# Nanobody variants against UPF0102 protein MMAR_1812

The target is UPF0102 protein MMAR_1812: MKTLTRMQLGALGEQLAVEHLSGQGLQILTRNWRCRYGELDVIACEAATRTVVFVEVKTRTGDGYGGLAQAVTEGKVRRLRRLAGLWLAGQDRGWAAVRLDVIGVRIGRSANPEITHLMGVG

The starting nanobody, numbered sequentially along its chain: QWQLVESGGGLVQAGGSLRLSCTASGFTSIPNIFGWYRQTAGNEREWVAFIFDDGDADYADSVKGRFTISRDNAKNTVYLQMNSLKPEDTAVYYCAAISFNLVRLSWGQGTPVTVSS

Predicted starting complex, target first:
Amino acid sequence: MKTLTRMQLGALGEQLAVEHLSGQGLQILTRNWRCRYGELDVIACEAATRTVVFVEVKTRTGDGYGGLAQAVTEGKVRRLRRLAGLWLAGQDRGWAAVRLDVIGVRIGRSANPEITHLMGVG
Amino acid sequence: QWQLVESGGGLVQAGGSLRLSCTASGFTSIPNIFGWYRQTAGNEREWVAFIFDDGDADYADSVKGRFTISRDNAKNTVYLQMNSLKPEDTAVYYCAAISFNLVRLSWGQGTPVTVSS
């Protein structure tokens, strides 16, 4: 409740995003997957449709403008596609569909965080 | 529906070269990623190379320096130039195409490559 460090805030936001994804029926495959081009925050799947979902999580406090919109810029989406492709390269499991999502988590004074989930950003 | 058709496989002696092609049809836009995988009997598919829509490529360590992936977006075609082939490269090679805006990953039928010693 008092002051969280940036690292603590990011970890809380990621955990809340994972709980949100699980509540939607997605299975969490990996968190914080890393390669030479960067990191994917959360990788989840919907087993019935063999869909893998690559999720970027943006955590913020207050009512800052444009944070989530900046996460979906053309350049950031291109980087997410590259990271997703490299993760897929290491998999021995066949997938029928791939999706990129962005989840914004706003942590304010309220006990309930605010979650905005943008599905299929590109 | 996307259709991917591979060609160019065959029998070649170790040290030789082959060039695989894969043509995509039925697409409304170019794929974000073309790739090549390969599969030996009794094993899962192994990633070989990806090429992104900006032309950047990445390779499995086992083929770096010997294989080159390229794409011709006007023809919706991806190529795999395979040089200095080894018996260990023997496999069925599959083309893959990924589109995130269509939420789709598609595979070709495969083209067999045999490298004799």
């Amino acid at each position: 409740m008092k002051t969280l460090t940036r690292m603590q805030l990011g970890a809380l936001g990621e955990q809340l995003a994972v709980e949100h994804l699980s509540g939607q029926g997605l299975q969490i495959l990996t968190r914080n997957w890393r390669c030479r081009y960067g990191e994917l925050d959360v990788i989840a799947c919907e087993a019935a449709t063999r869909t893998v979902v690559f999720v970027e999580v943006k955590t913020r406090t207050g009512d800052g403008y444009g944070g989530l919109a900046q996460a979906v810029t053309e350049g950031k989406v291109r980087r997410l596609r590259r990271l997703a492709g490299l993760w897929l390269a290491g998999q021995d499991r066949g997938w029928a569909a791939v999706r990129l999502d962005v989840i914004g988590v706003r942590i304010g004074r309220s006990a309930n965080p605010e979650i905005t989930h943008l599905m299929g950003v590109g | 529906q996307w259709q991917l058709v591979e060609s160019g496989g065959g029998l070649v002696q170790a040290g030789g070269s082959l060039r695989l092609s894969c043509t995509a049809s039925g697409f409304t836009s170019i794929p974000n990623i073309f790739g090549w995988y390969r599969q030996t009997a009794g094993n899962e598919r192994e990633w070989v190379a990806f090429i992104f829509d900006d032309g950047d490529a990445d390779y499995a360590d086992s083929v770096k320096g010997r294989f080159t992936i390229s794409r011709d977006n006007a023809k919706n075609t991806v190529y795999l130039q395979m040089n200095s082939l080894k018996p260990e490269d023997t496999a069925v090679y599959y083309c893959a195409a990924i589109s995130f805006n269509l939420v789709r990953l598609s595979w070709g039928q495969g083209t067999p490559v045999t490298v004799s010693s």

All structures and effects on binding are a prediction model's plausible estimates, not measurements.

## F to R at position 52

This CDR2 swap is predicted to weaken binding greatly. F52 rests against target R82, whereas the arginine variant cannot be placed reliably, perhaps because the two positive charges repel. The starting design remains the parent, the design on which the next swap is made.

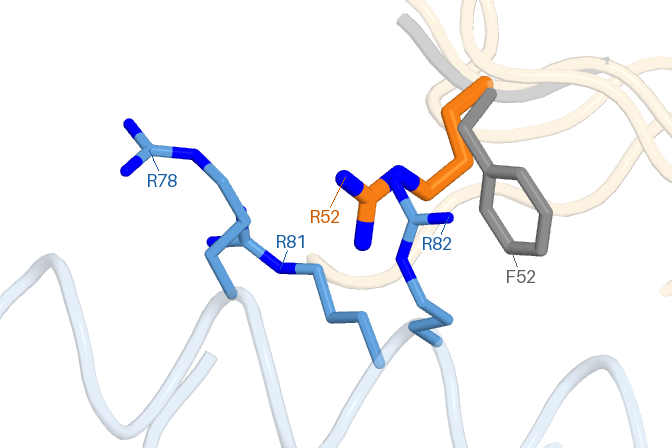
F to R at position 52, overlaid on the parent's pose, with the old side chain gray, the new one orange and target R78, R81 and R82 blue. Here and below, any dashes link polar atoms that lie close in one sampled model; the discussion ignores those that don't recur across predictions.

## F to Q at position 52 and V to Q at position 103

The modelled interaction gets stronger, and this variant becomes the parent. Q52 trades contact with target R82 for a hydrogen bond to R78. In CDR3, Q103 still touches target R99 and adds a backbone hydrogen bond to V98. Elsewhere, binder I33 and Y37 gain contacts while W47, F50 and D56 lose some. Neither swap can be credited alone.

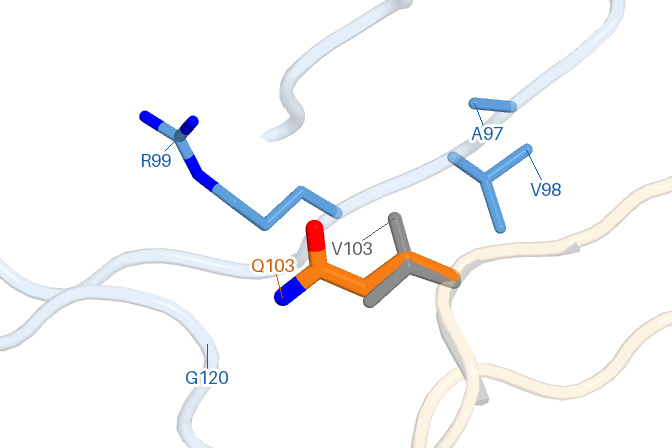
V to Q at position 103, with target A97, V98, R99 and G120.

## D to S at position 54 and F to Y at position 100

The pair comes out far behind in the prediction, with no dependable binding pose. In the parent, D54 forms a salt bridge with target R78, and CDR3's F100 nestles among target R81, A84, V98, L100 and G122. Losing the charge, adding a hydroxyl to a largely nonpolar site, or both could be responsible.

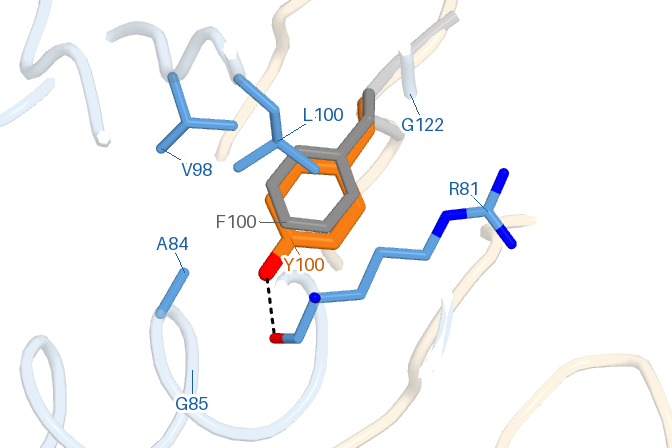
F to Y at position 100, with target R81, A84, V98 and L100.

## D to R at position 53 and Q to G at position 103

These swaps are expected to hurt badly, and the model settles on no clear complex. Arginine puts a like charge where D53 pairs with target R78. Glycine removes the side chain lying against target R99 and may loosen the backbone that bonds to V98. Their effects cannot be separated.

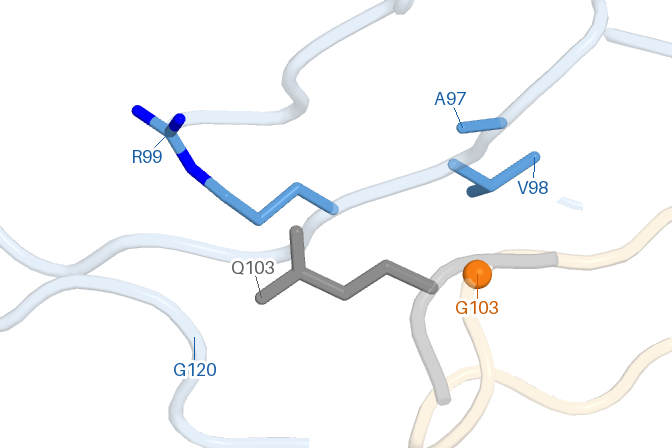
Q to G at position 103, beside target V98 and R99.

## N to D at position 32

This CDR1 swap is predicted to destabilize the complex. D32 keeps asparagine's contact with target R81 and adds a salt bridge, but binder Q103 loses its backbone hydrogen bond to target V98. A local gain may thus be outweighed by a shift elsewhere.

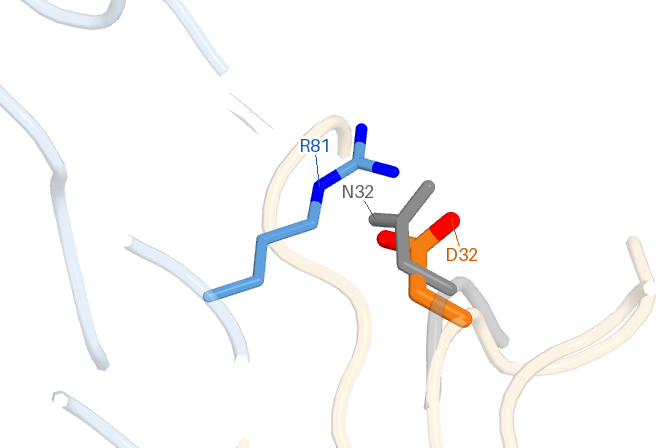
N to D at position 32, beside target R81.

## N to A at position 101

The prediction is essentially unchanged, and the parent keeps N101. Either side chain at this CDR3 position only grazes the target near G122, so it probably contributes little. In the framework, binder Y37 loses its hydrogen bond to target G85, and W47 exchanges contact with target Y37 for A89.

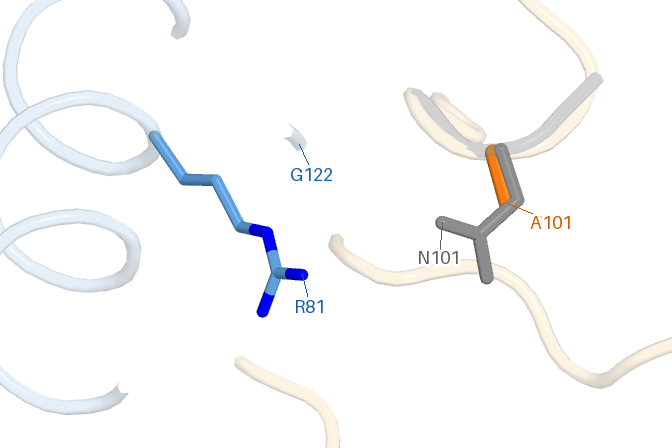
N to A at position 101, near target R81 and G122.

## F to M at position 100

The modelled interaction gets much weaker, leaving no trustworthy pose. Methionine is hydrophobic but flexible, and it lacks phenylalanine's flat face. The site around target A84, V98 and L100 appears to need the ring's shape as well as its nonpolar character.

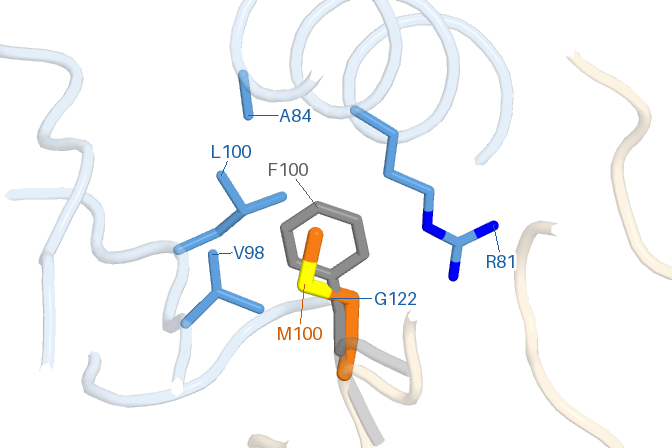
F to M at position 100, among target R81, A84, V98, L100 and G122.

## Q to M at position 103

Methionine here comes out behind in the prediction. It still lies against target R99, but the backbone hydrogen bond to V98 disappears. Although the side chain takes no part in that bond, it may influence how CDR3 lines up with the target strand.

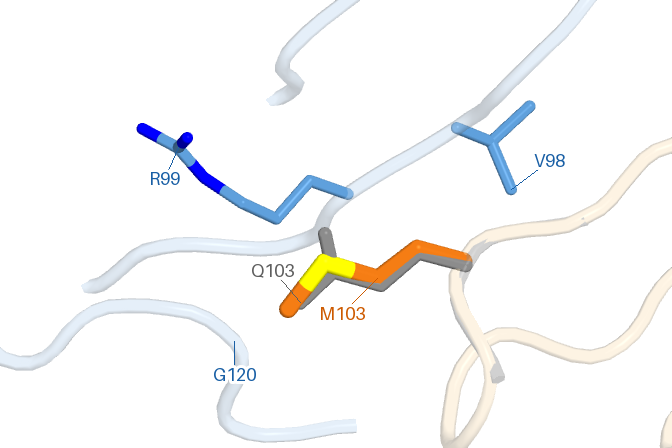
Q to M at position 103, with target V98, R99 and G120.

## I to L at position 98

This CDR3 swap makes little predicted difference and is not kept. I98 only brushes target G85, L88 and V98, while leucine makes fuller contact with L88. Binder Q103 loses its backbone bond to target V98, so gain and loss may cancel.

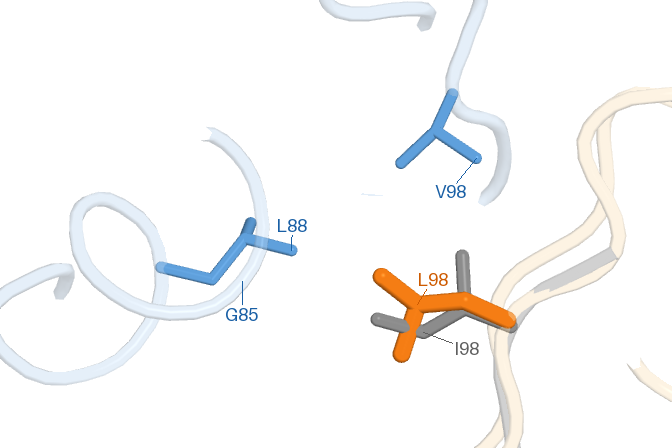
I to L at position 98, near target G85, L88 and V98.

## D to Y at position 56

Tyrosine at this CDR2 position is predicted to weaken binding. It leans on target R82 but cannot reproduce aspartate's salt bridge, and binder L105 loses contact with target W95. Charge pairing seems more useful here than added surface.

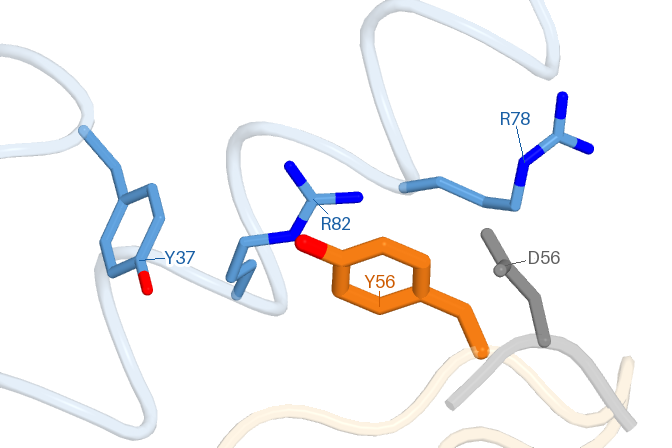
D to Y at position 56, with target Y37, R78 and R82.

## F to D at position 50 and D to N at position 58

Together these CDR2 swaps are predicted to destabilize the complex severely, and no convincing pose emerges. The parent's F50 covers target R82, G85 and L86, while D58 forms a salt bridge with R82. The variant gives up both the ring and that bridging charge, and either loss could matter.

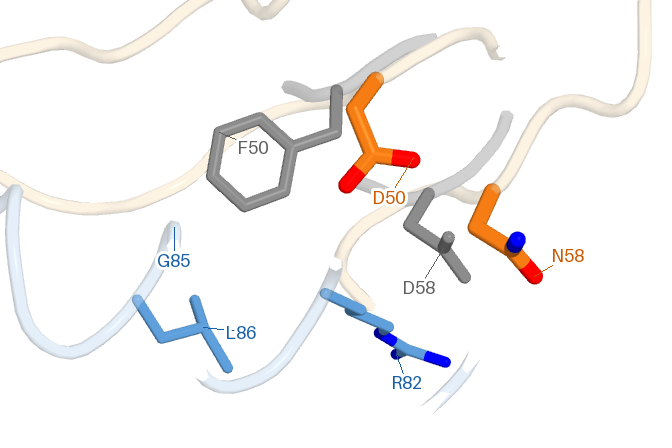
F to D at position 50 and D to N at position 58, with target R82, G85 and L86.

## Q to S at position 52

Shortening this side chain is expected to hurt. Glutamine touches and hydrogen bonds to target R78, whereas serine holds no consistent contact, presumably because it cannot reach. Binder W47 also parts from target Y37.

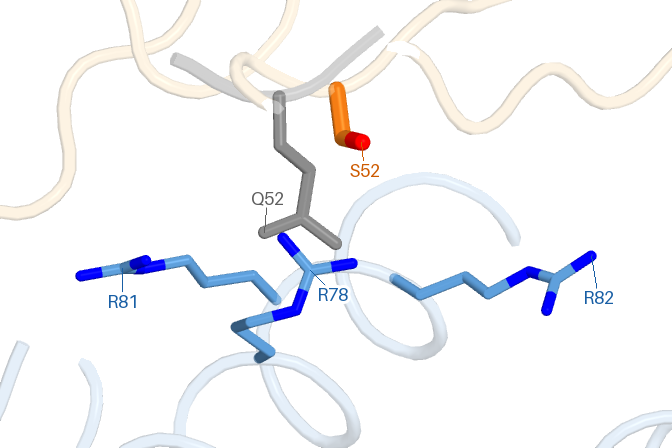
Q to S at position 52, near target R78, R81 and R82.

## F to E at position 100

Glutamate falls far behind in the prediction, and its binding pose is uncertain. An acid might seem to suit nearby target R81, but the parent's ring also touches target A84, V98 and L100. Burying a charge against those nonpolar residues is probably costly.

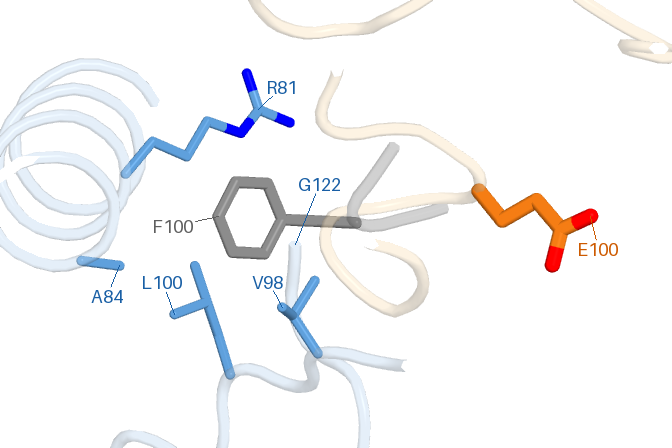
F to E at position 100, overlaid on the parent's pose, with target R81, A84, V98 and L100.

## L to I at position 105

This CDR3 swap is predicted to strengthen binding, giving a new parent. Isoleucine keeps leucine's contacts with target L88, W95 and V98 and the backbone hydrogen bond to A96, while its packing shifts from A96 to A97. So small a change hardly explains the gain, though a beta-branched residue may favor an extended backbone beside the target strand.

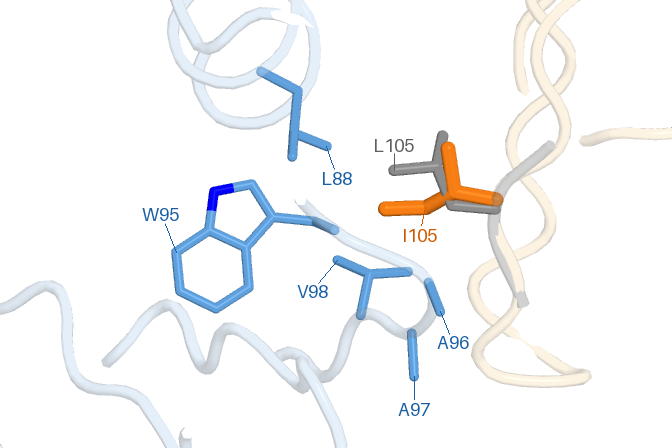
L to I at position 105, with target L88, W95, A96, A97 and V98.

## N to D at position 32, alongside I105

On this parent the swap comes out ahead in the prediction and is carried forward. D32 again adds a salt bridge to target R81, but now Q103 keeps its backbone bond. Binder E44, F50 and Q52 gain contacts with target D92, A89 and R82, respectively, while I33 leaves target R81 and F50 leaves L86. The two parents differ only at position 105, so the value of D32 appears to depend on a residue in another loop.

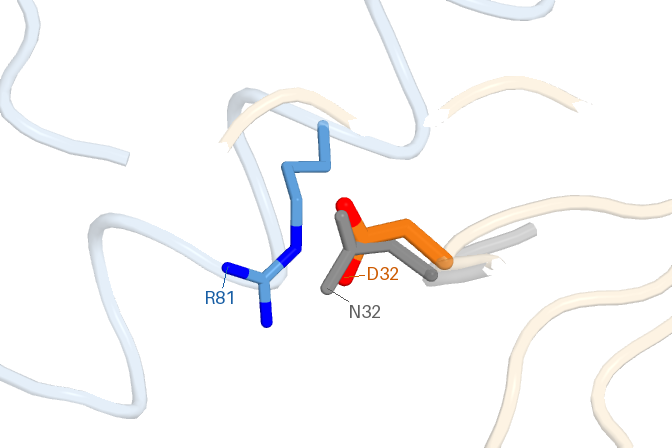
N to D at position 32, facing target R81.

## F to Y at position 50

Adding a hydroxyl makes the modelled interaction much weaker. The ring stays on target G85 but shifts from A89 to L86. Binder D58 loses its salt bridge to target R82, and F100 loses touch with target G122. Accommodating the hydroxyl may disturb the wider interface.

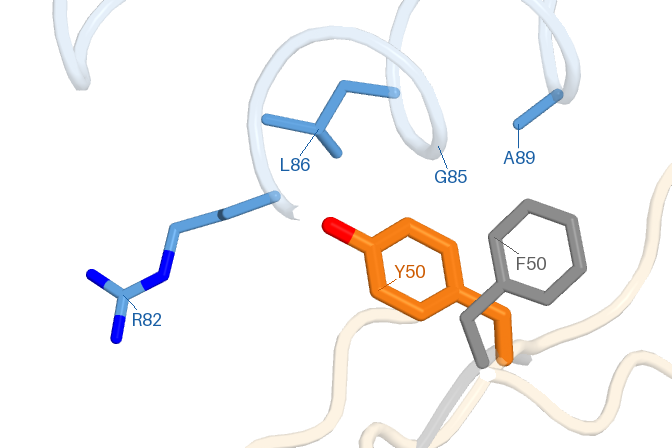
F to Y at position 50, with target R82, G85, L86 and A89.

## D to W at position 53

Tryptophan is expected to hurt binding. It lies against target R78 in place of aspartate's salt bridge, and neighboring binder D54 loses its packing against that arginine. As at position 56, an aromatic ring seems a poor substitute for a complementary charge.

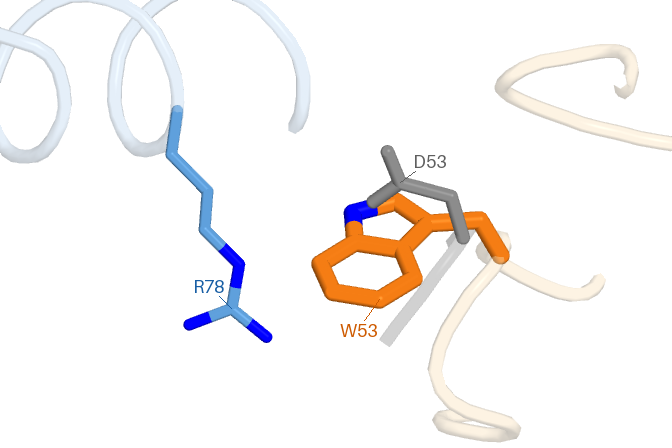
D to W at position 53, beside target R78.

## D to E at position 53

The longer acid finishes about level in the prediction, so D53 stays. E53 gives up the salt bridge to target R78 and only skims R81, and binder D54 again loses packing against R78. This suggests that negative charge in this region matters more than that particular bridge.

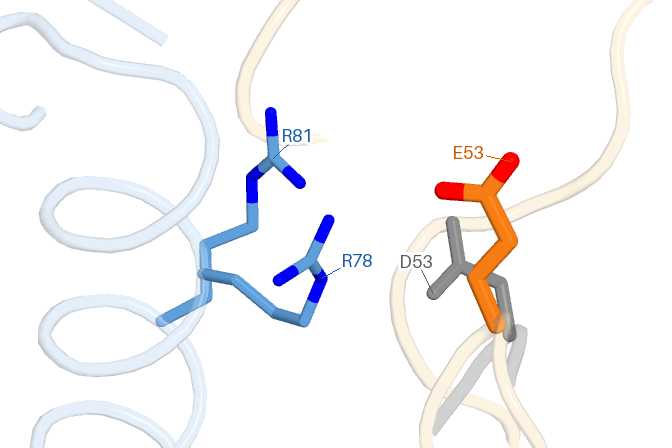
D to E at position 53, near target R78 and R81.

## D to S at position 54 and D to A at position 58

Removing both acids is predicted to weaken binding, and the parent stands. The salt bridges to target R78 and R82 vanish, and the smaller side chains scarcely reach the target. Binder F50 moves from target A89 toward R82 and L86, and the backbone of binder A57 bonds to R82, apparently without making up the loss.

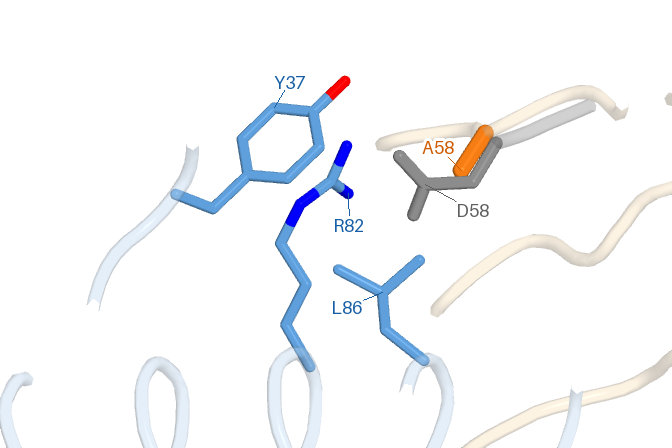
D to A at position 58, with target Y37, R82 and L86.

## The final design and what the target wants

The best design comes out far ahead of the start in the prediction and carries D32, Q52, Q103 and I105: QWQLVESGGGLVQAGGSLRLSCTASGFTSIPDIFGWYRQTAGNEREWVAFIQDDGDADYADSVKGRFTISRDNAKNTVYLQMNSLKPEDTAVYYCAAISFNLQRISWGQGTPVTVSS

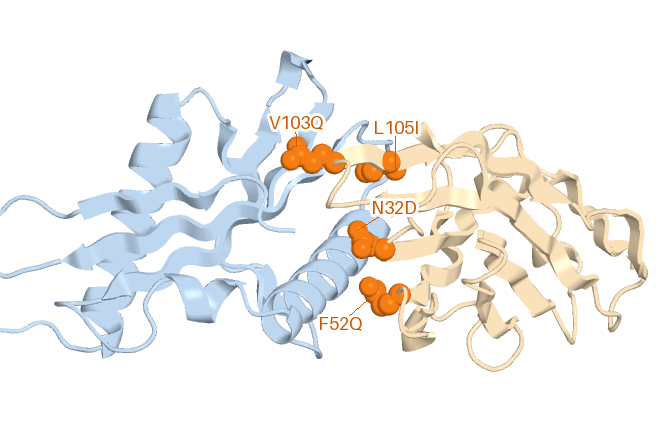
The final complex, with the target pale blue, the binder pale orange and the side chains changed from the start as orange spheres.

The predictions favor acids facing the target's helical arginines: binder D53 and D54 at R78, D56 and D58 at R82, and D32 at R81, although D32 helps only with I105 present. At binder position 52, glutamine does better than short serine, and arginine is strongly disfavored.

They also favor phenylalanine at binder position 50, against target G85 and A89, and at position 100, against target R81, A84, V98 and L100. Along the target strand, binder Q103 and I105 supply backbone hydrogen bonds, with isoleucine also covering the nonpolar patch at target L88 and W95.

The changes to avoid, by these predictions, are positive charges near the arginines, neutral or aromatic replacements for the CDR2 acids, and substitutes for either phenylalanine, even one as similar as tyrosine at position 50.